Q: What is the target, and where does the binder sit?

A: It is acyl-coenzyme A thioesterase 13 from Hyphomicrobiales. A 94-residue minibinder lays its sheet against the target's N-terminal segment and a neighbouring patch rich in arginine. All structures and outcomes here come from computation, not from experiment.

Q: The target sequence is: MTNVESGTRTPIPPHARAHSRALVEHPFQRHCGLEILDQAPGRCRTRLRVAPATDNLSQALHGGVTYAMIDVTSMLATLPLLAAEEYAVSTSMATTILTAVPRGAQAEFESEVIRAGRTMIVTETKAFRMEADGARTLFATAQISKVRLAQDIRAPNP

The starting binder is: LSPEEVAELLEEIGDDVFEYLLDELGLDEEDFDGVSYMDIDEDPYLGTFSIFYRQQYYSEKNNIYINIDLDAEVDENGNLTITITVMVTDYDNQ

What happens when the binder takes D33S and R54L?

A: Predicted affinity falls sharply. D33 forms a salt bridge with target R9, while R54 forms one with target E86 and hydrogen-bonds to the backbone of target L81. Neither replacement is charged, so both bridges presumably go, though the mutant cannot be placed reliably.

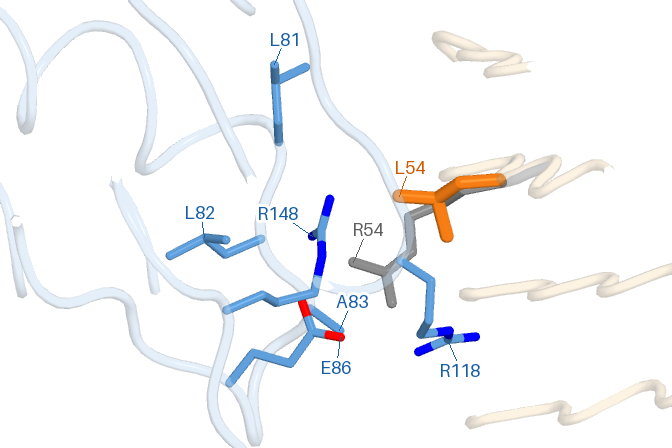
R54L overlaid on the starting pose near target L81, E86, R118 and R148, with the old side chain gray, the new one orange and target residues blue. Only one of the repeated predictions is pictured each time, with dashes for its possible hydrogen bonds; only those that persist from model to model count as bonds in the text.

Q: What about R54V with Q56N?

A: The modelled interaction gets much weaker, with no dependable pose. Q56 hydrogen-bonds to the target backbone at P80, L81 and L82. The shorter asparagine may not reach that far, and valine cannot supply R54's polar contacts.

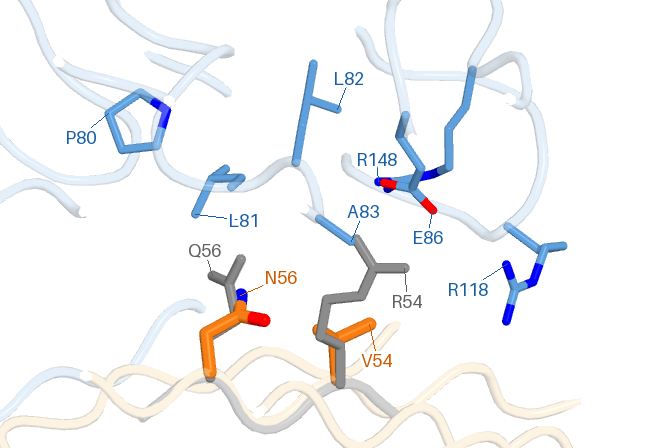
R54V and Q56N overlaid on the starting pose near target P80, L81, L82 and E86.

Q: And S36T with F52P?

A: This pair is expected to hurt badly, and its placement is uncertain. S36 pairs backbone to backbone with target E5, and F52 rests against target G117, R118 and R148. Proline removes the aromatic ring and may distort the binder's second strand.

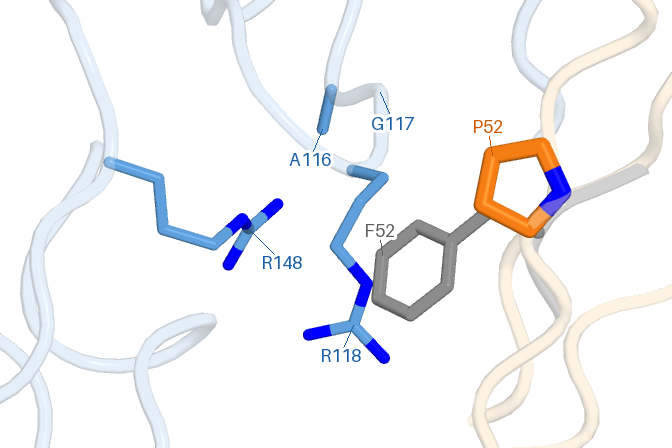
F52P overlaid on the starting pose near target G117, R118 and R148.

Q: How do S36W and F52Q fare at the same positions?

A: Predicted affinity decreases greatly. The binder sits differently, and neither new residue holds a contact. Losing the phenyl ring or adding a bulky tryptophan could each be responsible.

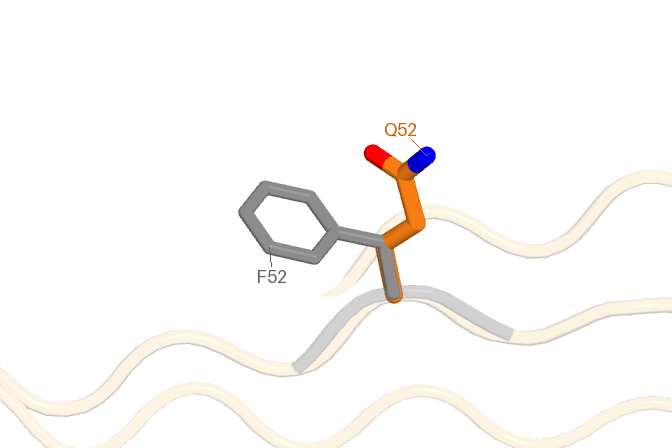
Close-up of F52Q, with the two binders overlaid.

Q: What do F18Y, D33S and M87T do?

A: Predicted affinity rises, and this mutant becomes the running best. Position 33 gives up target R9 and P11 to lie against T10, so the R9 salt bridge appears dispensable. M87's contact with target A84 gives way to a faint one between T87 and target E85. Position 18, in a helix, has no lasting target contact either way. These contacts don't explain the gain.

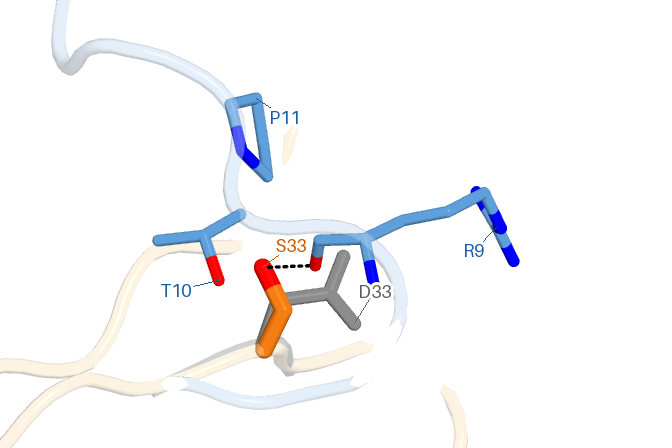
D33S beside target R9, T10 and P11.

Q: On that background, what about R54Y and Y91H?

A: They are predicted to be very harmful. The pose shifts, and R54's links to target L81 and E86 disappear, as do Y91's contact with target P14 and its hydrogen bond to target H15. Every replacement of R54 so far accompanies a large loss, though always alongside another change.

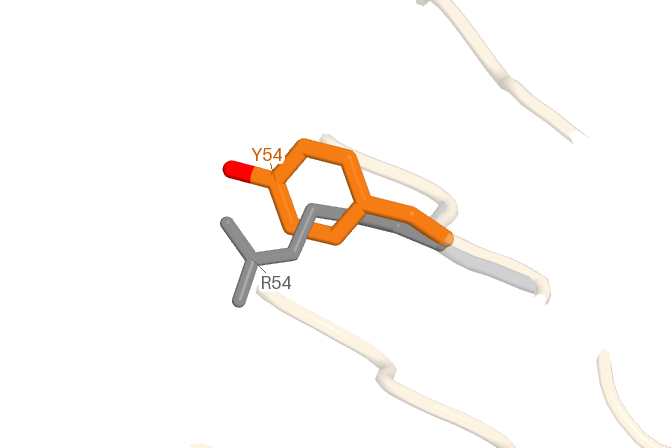
Close-up of R54Y, with the two binders overlaid.

Q: What comes of Y37K with E60K?

A: The modelled interaction gets far weaker. Y37 nestles among target T2, V4, L81 and A116, hydrogen-bonding to R148 and the L81 backbone, while the binder's E60 touches target P11. In the altered pose, neither lysine engages. Added positive charge plausibly suits this arginine-rich site poorly.

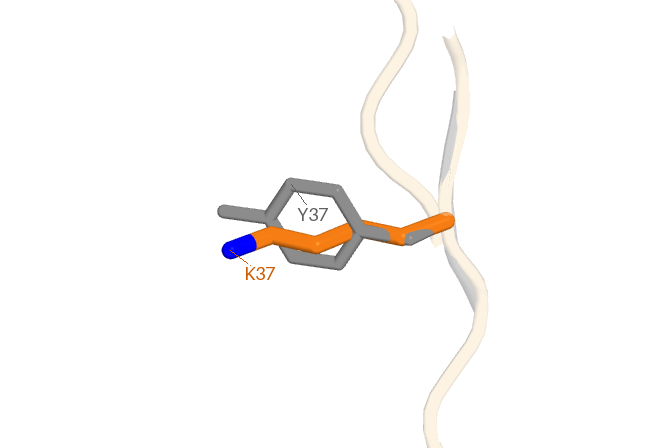
Close-up of Y37K, with the two binders overlaid.

Q: And G34P with D39N?

A: Predicted affinity falls steeply. The binder moves, losing G34's backbone hydrogen bond to target G7 and all of D39's contacts, including a salt bridge with target R115. Proline lacks a backbone NH and asparagine lacks the charge, so either could contribute.

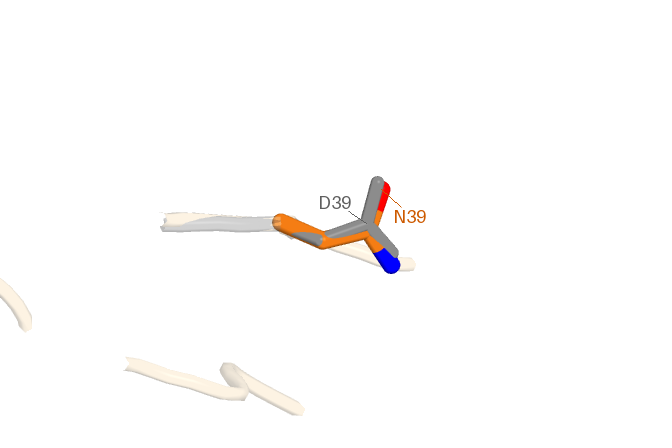
Close-up of D39N, with the two binders overlaid.

Q: How does the binder respond to L1S, E5A and V17I?

A: These changes are expected to hurt a great deal. None of the original residues has a stable target contact, yet the binder adopts another pose, with I17 against target Y67. Altered helix packing is one possibility, but the old contacts offer no explanation.

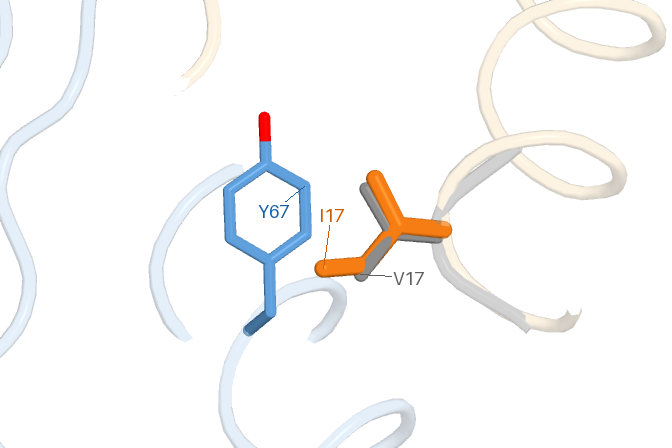
V17I beside target Y67, with the earlier binder overlaid on the mutant's pose.

Q: What about S36A with D39T?

A: Predicted affinity decreases. A36 loses the backbone pairing with target E5. T39 still lies against target R115 and G117 and hydrogen-bonds to the A116 backbone, but the R115 salt bridge and a hydrogen bond to target T2 are gone. The new bond apparently does not cover these losses.

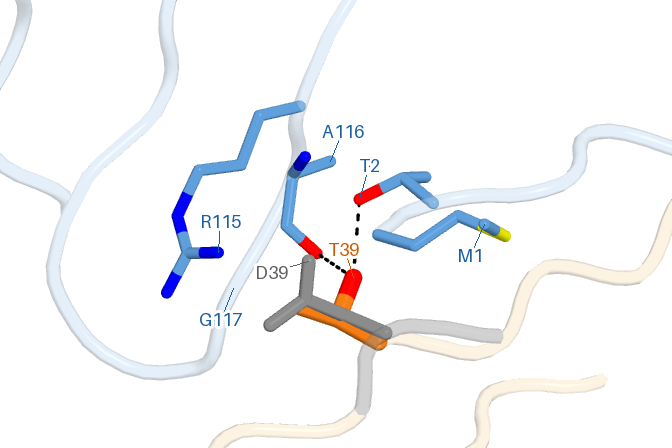
D39T beside target T2, R115, A116 and G117.

Q: What is the effect of Y37T and Y58R?

A: The modelled interaction gets much weaker, and no trustworthy pose emerges. Threonine is probably too small to span Y37's contacts. Y58 covers target P11, P13 and P14, and proline rings generally stack well against an aromatic face, which arginine may imitate poorly.

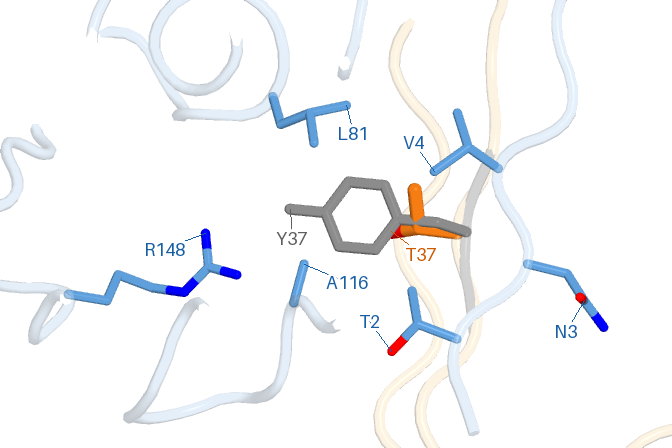
Y37T overlaid on the running best's pose near target V4, L81, A116 and R148.

Q: And S33P, D39Q and E60S together?

A: They are predicted to be harmful. The binder settles differently, and all three positions lose their target partners: T10 for S33, the patch around R115 for D39, and P11 for E60. Another neutral residue at 39 fits a need for charge there, without proving it.

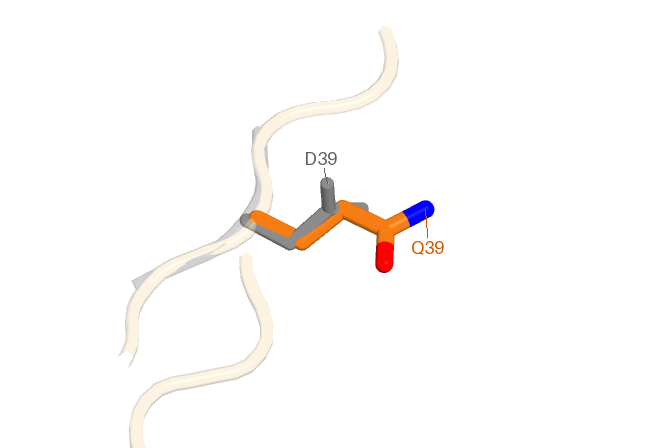
Close-up of D39Q, with the two binders overlaid.

Q: How do F52D and Y58I fare?

A: Predicted affinity falls a long way, leaving the pose uncertain. Two aromatic contacts are given up at once, F52's around target G117 and Y58's on the target prolines. An acid near target R118 and R148 might look attractive, but it does not rescue this pair.

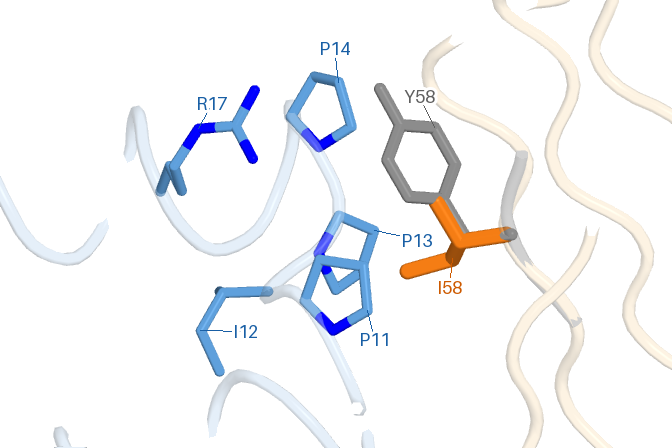
Y58I overlaid on the running best's pose near target P11, P13 and P14.

Q: What happens with T81V and T89I?

A: Predicted affinity increases, and both changes join the running best. Position 81 has no persistent target contact, and 89 only grazes target A84 before and after. Elsewhere, S33 gains contact with target P11, while M38 loses its backbone pairing with target N3. More hydrophobic, β-branched residues might stabilize the binder's fourth strand, but the contacts give no clear reason.

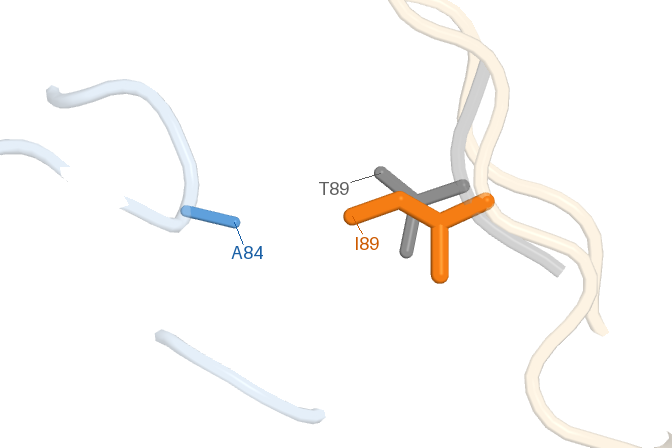
T89I beside target A84.

Q: What about D71E with Y91V?

A: This mutant is expected to hurt severely. The pose changes, removing D71's salt bridge with target R118 and Y91's contacts with target P14 and H15. Glutamate keeps the charge but may misplace it, and valine has neither tyrosine's ring nor its hydroxyl.

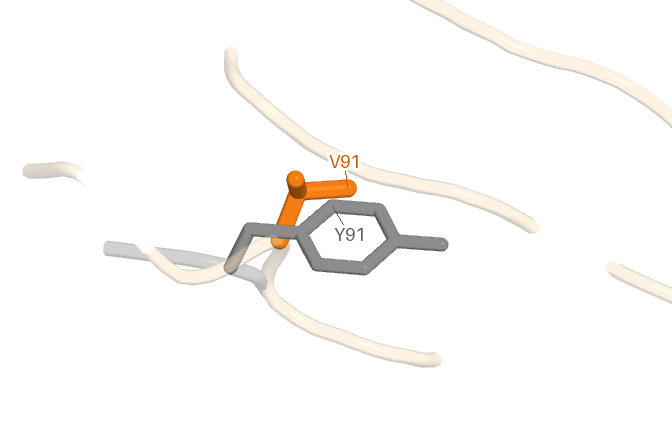
Close-up of Y91V, with the two binders overlaid.

Q: And V35Y with E60I?

A: The pair is predicted to be harmless but no real help, so the running best stays. Y35 keeps target P41 and trades E5 and S6 for T10, P80 and L81, hydrogen-bonding to the P80 backbone. I60 touches target P11 as E60 does. Losses elsewhere may offset the gains: S33's contact with target T10, G34's bond to target G7, and Q56's bond to target L81.

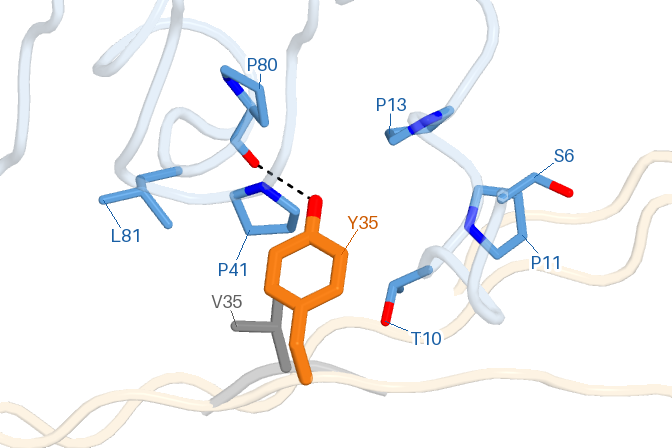
V35Y beside target T10, P41, P80 and L81.

Q: What do D39E and Q55N do?

A: The modelled interaction gets stronger, making this the running best. E39 keeps the salt bridge with target R115, leaves A116 and adds a hydrogen bond to the target's R118 backbone. Position 55 has no regular target contact in either form. R54 is no longer near the like charge of target R118, although S33 loses target T10 and G34 its bond to target G7. The longer acid plausibly helps, but its effect cannot be separated from that of Q55N.

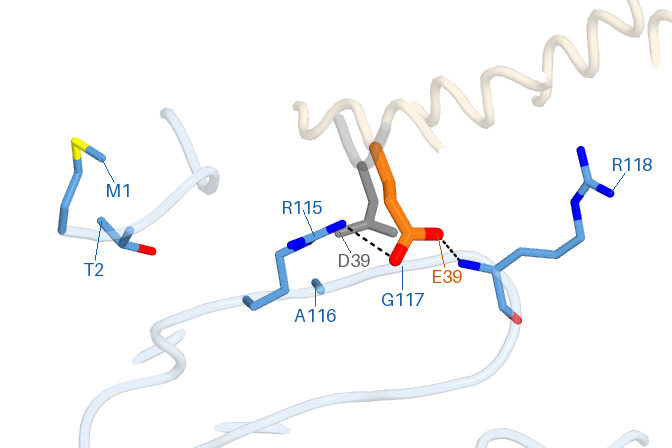
D39E beside target R115, G117 and R118.

Q: Which design is best overall?

A: That one, carrying F18Y, D33S, D39E, Q55N, T81V, M87T and T89I. Its predicted affinity is far above the starting binder's, and its interface is modelled with confidence.

Its sequence is: LSPEEVAELLEEIGDDVYEYLLDELGLDEEDFSGVSYMEIDEDPYLGTFSIFYRNQYYSEKNNIYINIDLDAEVDENGNLVITITVTVIDYDNQ

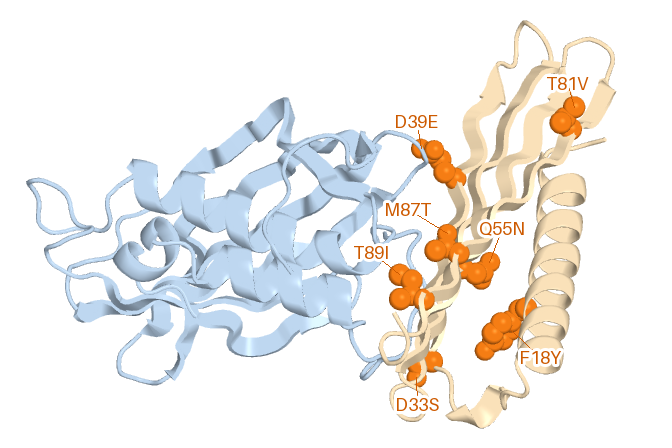
The whole final complex, with the target pale blue, the binder pale orange and side chains that differ from the start as orange spheres.

Q: What does this target want from a binder?

A: The predictions favor a strand that pairs with the target's N-terminal backbone, as S36 does with target E5, supported by aromatic side chains. These are Y37 against target L81 and A116, F52 against target G117 and R118, and Y58 and Y91 along the target's proline-rich stretch from P11 to H15.

They also favor well-placed polar groups: an acid at 39 for target R115, with glutamate in the best design, aspartate at 71 for target R118, arginine at 54 for target E86, and glutamine at 56 for the target backbone from P80 to L82. Binder positions 33, 35 and 60 accept some variation.

The predictions disfavor removing those aromatics, neutralizing 39 or 54, and putting proline into the interface strands, and even changes away from the interface can upset the pose. Since every mutant combines changes, each preference at a single position remains an inference.